# Reading a Binder Interface, Edit by Edit

The target was a DUF2066 domain-containing protein from unclassified Betaproteobacteria; the sequence may be one domain of it.

Target sequence: MTALRPSALRLNRWAWLLALLAFAALAEERTLDLGDGAPIRYEVLSPASPGSAADTARRMLALLADGNIDDAAALSNAPPRRRQVLRDYMDAVGEAEFRRVFAQYASPPNRLVAEVVIGERHLLVWDLADAGHRLAGQYFVLAGEGFLLDDAPSAERARLQRVLGAYRQGRIKP

The binder was a 63-residue minibinder made of three helices.

Starting sequence: MSEEELIELIARFLFSGVPFEKFSSILELIKLYKSGGVPKNPEKAEELEKEVKKIYKEYEGEE

Predicted complex (target, then binder):
């Protein structure tokens, strides 16, 4: 009994601290100075985590590849608008083409290389291997239980668009 | 841009935060191509092609 009290408590405290550090968000603050105004402050996060924006992106692609417009649109902060655009697109190209294009988009060679944060808006930066390693961005907003695709304009999203431009130009690295 | 290129462009735009207001011209051009309407209304096709090229440069351009 005596040997378990002090040793177990000390080992458990260090294991607790390491677990807390491992669970803590890995955020790096950066500044982008384009010389034409105030510098843009942003954070870069570790890519994948439970309930992350990347999970929302994967869920939406899978739903679209199945032709499920209604459930895909519900993953946006503007579901009626996104639903209408998705329906208009499917009507224009046909369901078979719609599903083929999104199934192709979900193909494995594309890689998430950065997650960038300004306020409650997140930018996912993807390396598109099938497009000559061109960097592409997806925009999300933190909303209650998780992330939604960000279909609403904001100052934060406009600043994230400038950060994406800097990645594409090679002025910053992931 | 070909019909196939326009179709793939819309899919990329749906994931890249392009404002939904930009989609109508692209969708209208796809429909015009599919219906064989370009020879019937060449001025409209030219207007849409110019608008879509501007949108492409803005969101898919290197700058």
């Amino acid at each position: 009994m005596t040997a378990l009290r002090p040793s177990a408590l000390r080992l458990n405290r260090w294991a607790w601290l390491l677990a807390l550090l491992a669970f803590a968000a890995l955020a790096e603050e950066r500044t982008l100075d384009l010389g034409d105004g105030a510098p843009i402050r942003y954070e870069v996060l570790s890519p994948a985590s439970p309930g992350s924006a990347a999970d929302t992106a994967r869920r939406m692609l899978a739903l679209l590849a199945d032709g499920n417009i209604d459930d895909a649109a519900a993953l946006s902060n503007a579901p009626p608008r996104r639903r209408q655009v998705l329906r208009d697109y499917m009507d224009a190209v046909g369901e078979a083409e719609f599903r083929r294009v999104f199934a192709q988009y979900a193909s494995p060679p594309n890689r998430l290389v950065a997650e960038v944060v300004i306020g409650e808006r997140h930018l996912l930066v993807w390396d598109l291997a099938d497009a000559g390693h061109r960097l592409a961005g997806q925009y999300f907003v933190l909303a209650g239980e998780g992330f939604l695709l960000d279909d609403a304009p904001s100052a934060e999203r406009a600043r994230l668009q400038r950060v994406l431009g800097a990645y594409r130009q090679g002025r910053i690295k992931p | 841009m070909s019909e196939e290129e326009l179709i793939e462009l819309i899919a990329r735009f749906l994931f890249s935060g392009v404002p939904f207001e930009k989609f109508s011209s692209i969708l209208e051009l796809i429909k015009l191509y599919k219906s064989g309407g370009v020879p019937k209304n060449p001025e409209k096709a030219e207007e849409l092609e110019k608008e879509v090229k501007k949108i492409y440069k803005e969101y898919e351009g290197e700058e």

Both the structures and the outcomes below were computed, not measured: a model predicted each interface and scored it.

In the starting design, helix 1 of the binder carried much of the contact. Its Ile7, Ile10 and Leu14 lay along the target's Tyr89, with Val85, Leu86 and Val93 close by, while Phe15 reached the target's Met60, Leu61 and Gln138. From helix 2, Phe20 sat among the target's Arg81, Arg82, Val85 and Asp151, and Leu27 covered Asp88 and Tyr89. The site was therefore greasy and aromatic in the middle, with arginines around it.

Each trial edited the parent sequence, meaning the best design so far. Most edits came in pairs, and a pair's outcome belongs to both edits together.

## Where helix 1 ends and helix 2 begins

Trial 1. With Phe15Leu and Phe20Asp, the binder was predicted to bind the target less tightly than the starting design, by a plain margin. Leu15, near the end of helix 1, kept the target's Leu61, gained Phe102 and Tyr105, and made a backbone hydrogen bond to Gln138. Asp20, early in helix 2, formed a salt bridge with the target's Arg81 but lost Phe20's contacts with Arg82 and Asp151. One charge pair may not have repaid the loss of a large aromatic side chain. The parent sequence stayed as it was.

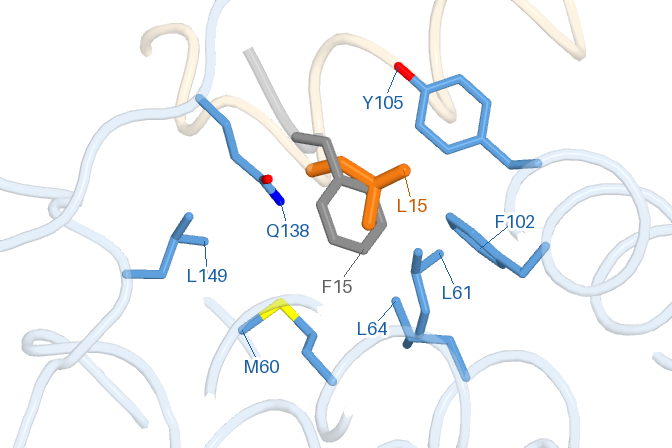
Close-up of Phe15Leu, with the old side chain in gray, the new one in orange and target residues including Leu61, Phe102, Tyr105 and Gln138 in blue. These views use one predicted model apiece and draw its polar contacts as dashes; the discussion ignores those that don't recur across predictions.

Trial 2. Against the parent sequence, Gly17Asp with Phe20Trp likely lost on binding, and the predicted loss was large. Gly17, in the loop after helix 1, had only brushed the target's Tyr139 and Arg157; Asp17 rested against both and Gln161, and added a salt bridge with Arg157. Trp20 hydrogen-bonded to the target's Asp88 and kept Val85, but left Arg81, Arg82 and Asp151. Trp is bulkier than Phe and may have fitted that spot poorly, though the contacts alone do not account for so large a drop. Neither edit was kept.

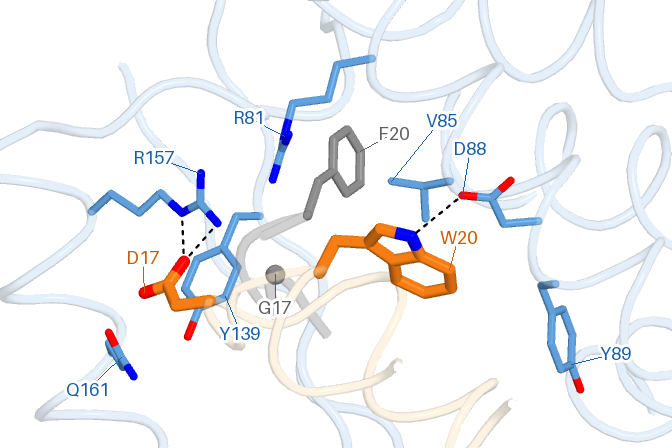
Close-up of Phe20Trp and Gly17Asp, with target residues including Arg81, Val85, Asp88, Tyr139 and Arg157.

## The face of helix 1

Trial 3. Change: Ile7Thr and Glu8Asp. The predicted effect on the binder's hold on the target: much looser. Ile7, in the first half of helix 1, had covered the target's Tyr89, Val93 and Glu97. Thr7 kept the backbone hydrogen bond to Tyr89 but held side-chain packing only with Val93. Next door, Glu8 had made slight contact with the target's Arg100, and Asp8 made equally slight contact with Tyr105. Thr is smaller and more polar than Ile, so it probably covered this greasy patch less well. The parent sequence was unchanged.

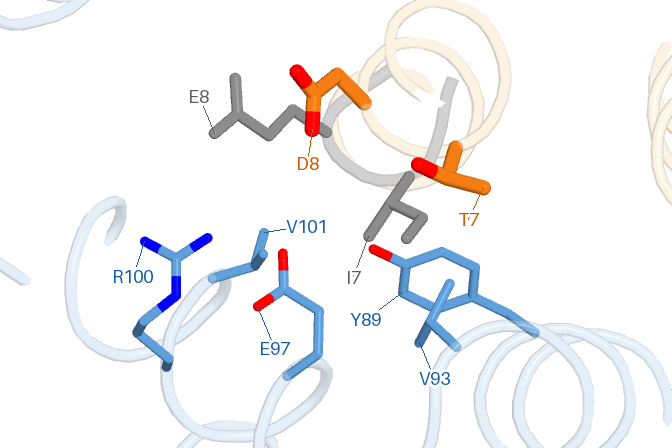
Close-up of Ile7Thr and Glu8Asp, with the target's Tyr89, Val93, Glu97, Arg100 and Val101.

Trial 4. A quick pass on Phe15Ile with Gly17Asp: the pair seemed to hurt binding, a plain loss by prediction. Ile15 still met the target's Met60 and Leu61, added Phe102 and Tyr105, and gained a backbone hydrogen bond to Gln138. Asp17 lay against Tyr139 and made a backbone hydrogen bond to Arg157, this time without a salt bridge. On paper, then, contacts were gained, and they do not explain the result. The missing aromatic ring at position 15 is one possible cause. Both edits were dropped.

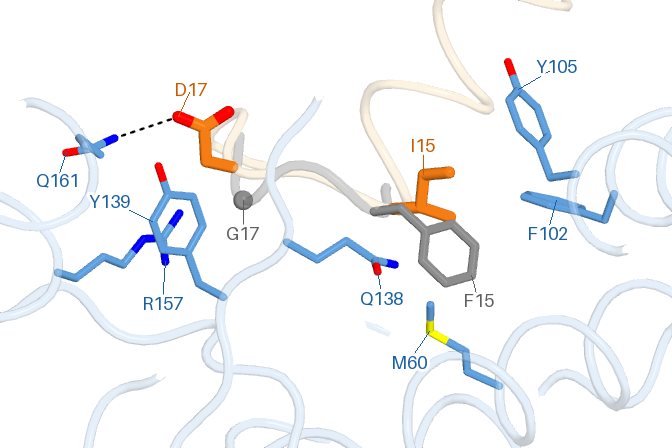
Close-up of Phe15Ile and Gly17Asp, with target residues including Met60, Phe102, Tyr105, Gln138, Tyr139 and Arg157.

Trial 5. Note that with Arg12Phe and Phe15Thr in place, the binder plausibly bound the target far worse, according to the model. Arg12, midway along helix 1, had leaned on the target's Tyr105; Phe12 did the same and also reached Ala136. Thr15 touched Met60, Leu61 and Phe102 but let go of Gln138. Elsewhere, binder Tyr56 gained a hydrogen bond to the target's Arg134, and binder Glu60 a salt bridge with Arg168. The small, polar Thr was probably a poor stand-in for Phe, although the pairing leaves Phe12's share unknown. The parent sequence stayed in place.

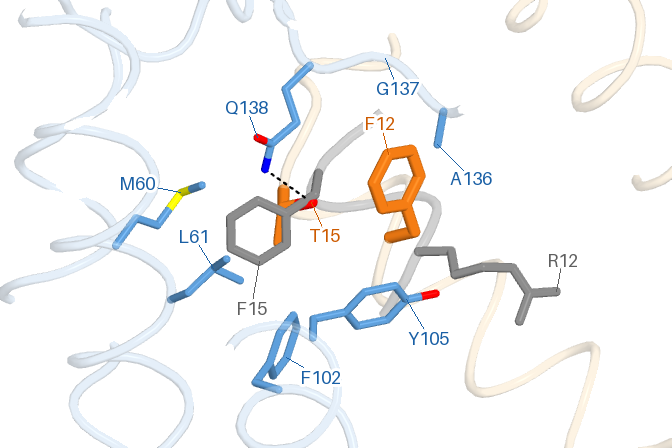
Close-up of Phe15Thr and Arg12Phe, with target residues including Met60, Leu61, Phe102, Tyr105, Ala136 and Gln138.

Trial 6. Here is what Glu8Asn and Arg12Leu did to this binder: they raised its predicted affinity, by a plain margin. Asn8 made only light contact with the target's Val101 and Tyr105, where Glu8 had grazed Arg100. Leu12 swapped Arg12's side-chain contact with Tyr105 for a backbone hydrogen bond to the same residue. Binder Glu60 also gained a salt bridge with the target's Arg168. Removing a positive charge from a surface that holds several arginines may have helped, but the two edits were not separated. Both were carried forward into a new parent sequence.

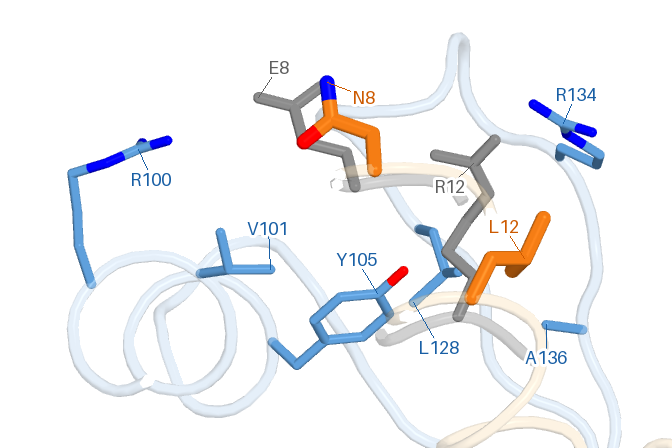
Close-up of Arg12Leu and Glu8Asn, with target residues including Arg100, Val101, Tyr105, Leu128 and Arg134.

## Helix 3 and the tail

Trial 7. With Tyr59Phe and Glu62Met, the binder was predicted to bind the target far less tightly. Tyr59, in helix 3, had rested on the target's Arg168, and Phe59 did too. Glu62, in the tail, had no lasting contact, while Met62 just reached Gln169. Binder Gly61 even gained a backbone hydrogen bond to Gln169. Phe lacks the hydroxyl group of Tyr, but no hydrogen bond from that group was seen beforehand, so the contacts leave this large drop unexplained. The parent sequence kept Tyr59 and Glu62.

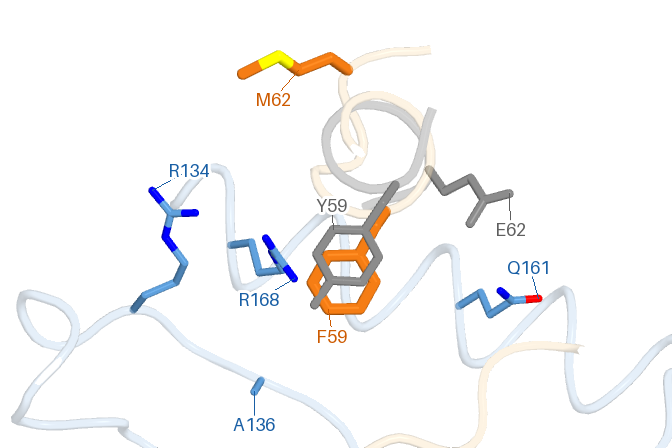
Close-up of Tyr59Phe and Glu62Met, with the target's Arg134, Ala136, Gln161 and Arg168.

Trial 8. Against the parent sequence, Leu27Ile with Glu62Met likely lost on binding, by a plain predicted margin. Leu27, in the middle of helix 2, had covered the target's Asp88 and Tyr89; Ile27 kept only Asp88. Met62 again made a faint contact with Gln169. Binder Ile30 picked up the target's Ala92 and Val93, which evidently did not compensate. Ile is as greasy as Leu but branches differently, and the lost contact with Tyr89 may be part of the cost. Neither edit was adopted.

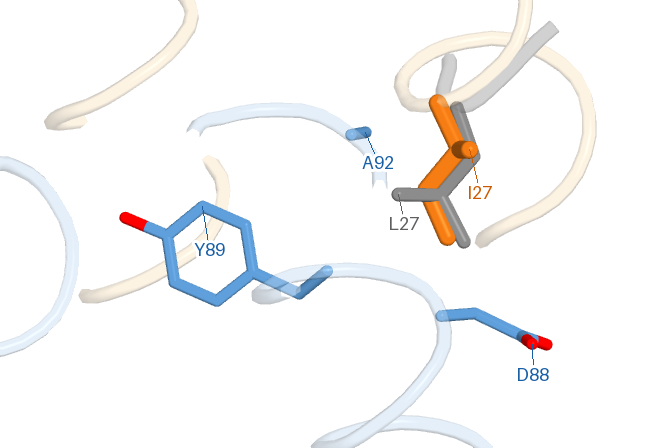
Close-up of Leu27Ile, with the target's Asp88, Tyr89 and Ala92.

Trial 9. Change: Glu60Gly and Glu63Asp. The predicted effect on the binder's hold on the target: plainly looser. Glu60, in helix 3, had formed salt bridges with the target's Arg134 and Arg168, and Gly60 was left with only glancing contact to both. In the tail, Glu63 had touched Leu164, whereas Asp63 came lightly against Arg168 and Gln169. Gly has no charged side chain to offer two arginines, which probably accounts for some of the loss. Glu60 and Glu63 stayed in the parent sequence.

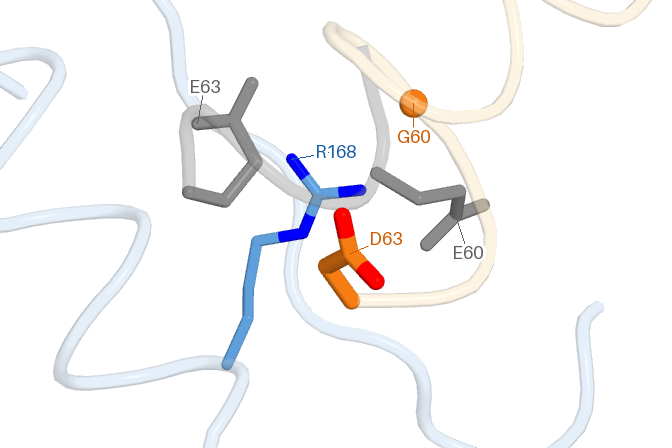
Close-up of Glu63Asp and Glu60Gly, with the old binder laid onto the new pose and the target's Arg168 drawn.

## The loop after helix 1

Trial 10. A quick pass on Ser16Asn with Gly17Gln: the pair seemed to help binding, a plain gain by prediction. Ser16, at the end of helix 1, had only skimmed the target's Ala136, Gly137 and Tyr139. Asn16's side chain hydrogen-bonded to the backbone of Gly137. Gln17 kept the backbone hydrogen bond to Arg157 that Gly17 had made. Its side chain added hydrogen bonds to the backbone of Tyr139 and Asp150 and to Asp151, and lay against Tyr139 and Leu149. Some contacts from Ile7 and Lys34 faded. Longer polar side chains probably suited a stretch of target with exposed backbone. Both edits joined the parent sequence.

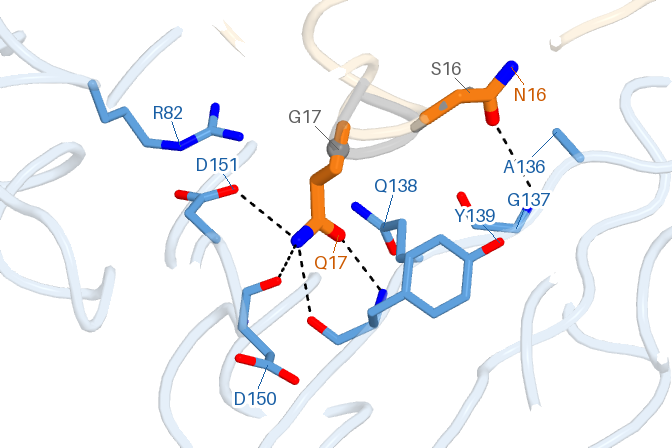
Close-up of Gly17Gln and Ser16Asn, with target residues including Gly137, Tyr139, Asp150 and Asp151.

## Back along helices 1 and 2

Trial 11. Note that with Leu12Glu and Phe20Leu in place, the binder plausibly bound the target about the same, as modelled. Glu12 gave up Leu12's packing and backbone hydrogen bond with the target's Tyr105 and took a salt bridge with Arg134 instead. Leu20 kept all four of Phe20's neighbors: Arg81, Arg82, Val85 and Asp151. Binder Leu14 lost its backbone hydrogen bond to Arg82, while Ile7 regained Tyr89. Gains and losses may simply have balanced. The parent sequence was kept.

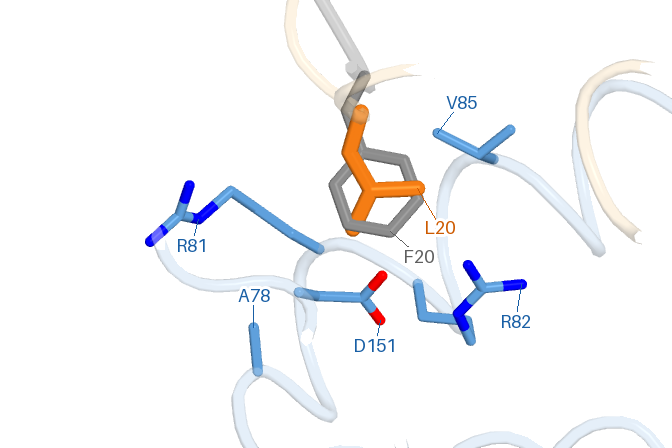
Close-up of Phe20Leu, with the target's Ala78, Arg81, Arg82, Val85 and Asp151.

Trial 12. Here is what Ala11Gly and Glu62Met did to this binder: they left its predicted affinity about unchanged. Ala11, in the middle of helix 1, had packed against the target's Tyr89 and Phe102, and Gly11 only grazed them. Met62 now settled on Arg134, and binder Asn8 gained a hydrogen bond to Arg100. Ala's side chain is tiny, so there was little to lose. The parent sequence did not change.

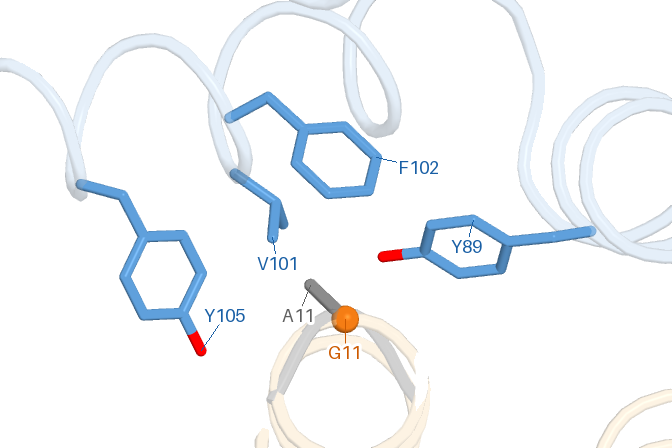
Close-up of Ala11Gly, with the target's Tyr89, Val101, Phe102 and Tyr105.

Trial 13. With Leu27Ile and Glu62Met, the binder was predicted to bind the target about as tightly as before. This pair had cost binding in Trial 8, on an earlier parent sequence. Here Ile27 held both Asp88 and Tyr89, just as Leu27 had, and Met62 lay against Arg168. Keeping Tyr89 covered may be what made the difference, and the contrast shows that an edit's effect depends on its surroundings. Leu27 and Glu62 remained.

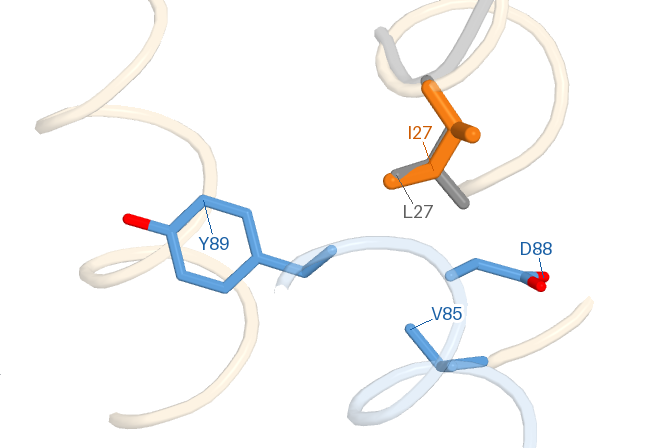
Close-up of Leu27Ile, with the target's Val85, Asp88 and Tyr89.

Trial 14. Against the parent sequence, Ala11Gly with Glu63Gln likely tied on binding, by prediction. Gly11 again made only light contact with Tyr89, Phe102 and their neighbors, and Asn8 again hydrogen-bonded to Arg100. Position 63, in the tail, had no lasting contact with either side chain, so a change there probably had little to act on. The parent sequence stood.

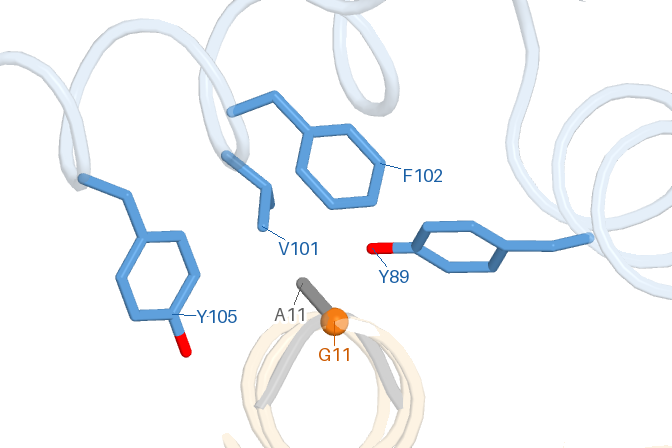
Close-up of Ala11Gly, with the target's Tyr89, Val101, Phe102 and Tyr105.

Trial 15. Change: Leu12Val and Glu63Tyr. The predicted effect on the binder's hold on the target: neither tighter nor looser, to any clear degree. Val12 lost the backbone hydrogen bond to Tyr105 and kept only a light touch there. Tyr63 found no stable partner. Ile7 regained the target's Tyr89 and Ile30 gained Ala92, while Leu27 lost Tyr89. Val is smaller than Leu, and small shifts elsewhere may have covered the difference. Neither edit was taken up.

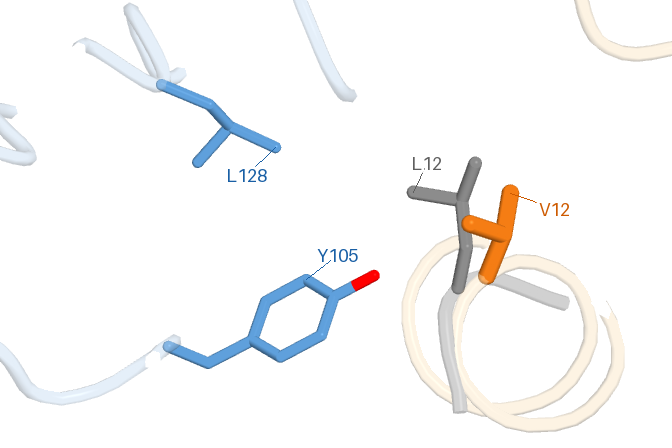
Close-up of Leu12Val, with the target's Tyr105 and Leu128.

## The helix 1 core and the loop again

Trial 16. A quick pass on Leu14Lys with Tyr59Lys: the pair seemed to hurt binding badly, by prediction. Leu14, late in helix 1, had been buried among the target's Val85, Leu86, Tyr89 and Phe102, with a backbone hydrogen bond to Arg82. Tyr59, in helix 3, had packed against Gln161. Neither lysine could be placed reliably in the model, so its new contacts cannot be read. A positive charge was probably unwelcome in so greasy a pocket. The parent sequence kept Leu14 and Tyr59.

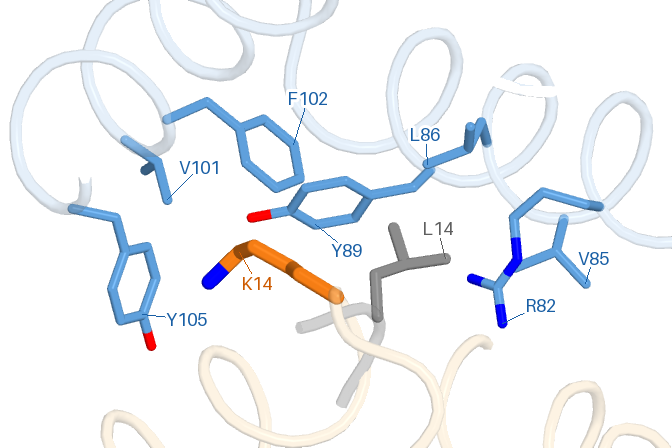
Close-up of Leu14Lys, with target residues including Arg82, Val85, Leu86, Tyr89 and Phe102.

Trial 17. Note that with Gln17Glu and Lys34Met in place, the binder plausibly bound the target far worse, as modelled. The whole binder shifted. Glu17 formed salt bridges with the target's Arg134 and Arg168 and its side chain hydrogen-bonded to the backbone of Gly137, but Gln17's links to Tyr139, Leu149, Asp150, Asp151 and Arg157 were gone. In helix 2, Met34 packed on Val93 and Glu97, which Lys34 had not done firmly. Ile7 lost its backbone hydrogen bond to Tyr89. A negative charge probably sat badly beside two aspartates and was drawn toward the arginines. Both edits were rejected.

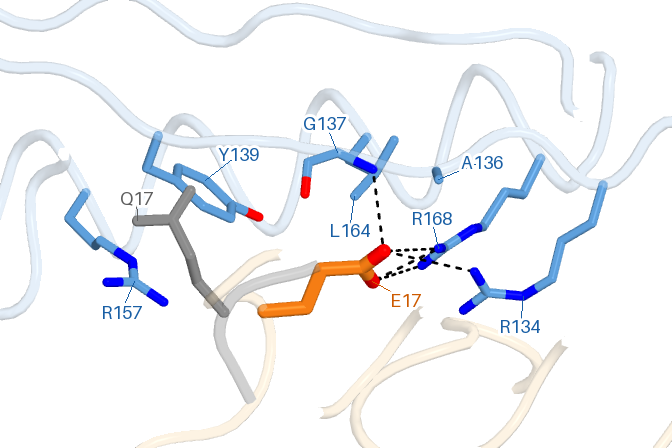
Close-up of Gln17Glu, with target residues including Arg134, Gly137, Tyr139, Arg157 and Arg168.

## The design that came through

The overall best was the design from Trial 10, carrying Glu8Asn, Arg12Leu, Ser16Asn and Gly17Gln. It was predicted to bind far better than the starting design.

Final sequence: MSEEELINLIALFLFNQVPFEKFSSILELIKLYKSGGVPKNPEKAEELEKEVKKIYKEYEGEE

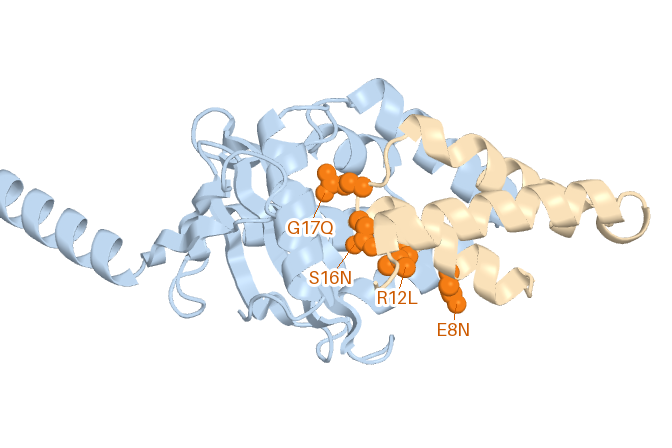
The whole final complex, with the target in pale blue, the binder in pale orange and the side chains that differ from the start as orange spheres.

## What this target wants from a binder

The predictions favor a greasy ridge along helix 1. Ile7 and Leu14 belong against the target's Tyr89 and its neighbors; Thr7 and Lys14 each appeared in a pair with a large predicted loss. Position 15 favors Phe, since Leu, Ile and Thr all came in losing pairs, though never alone. Position 11 needs only something small, as Ala and Gly ranked alike. Position 12 tolerated Leu, Val or Glu.

In the loop, the predictions favor neutral polar side chains that can hydrogen-bond with exposed target backbone: Asn16 to Gly137, and Gln17 to Tyr139 and Asp150. Acids at position 17 are best avoided. Asp and Glu there made salt bridges, yet every pair containing them lost.

On helix 2, position 20 wants a greasy side chain such as Phe or Leu beside Arg81, Arg82 and Val85; Asp and Trp came in losing pairs. Position 27 suits Leu, or Ile where contact with Tyr89 survives.

On helix 3, Glu60 answers the target's Arg134 and Arg168, and Gly there came with a loss. Tyr59 is best left alone, because Phe and Lys both came with large losses, for reasons the contacts do not show. Tail positions 62 and 63 matter little in the later parent sequence.

The broader lesson is that a new salt bridge did not guarantee a better prediction. What the model favored was greasy cover over Tyr89, neutral hydrogen-bonding groups at the loop, and acids kept for the arginines that helix 3 can reach.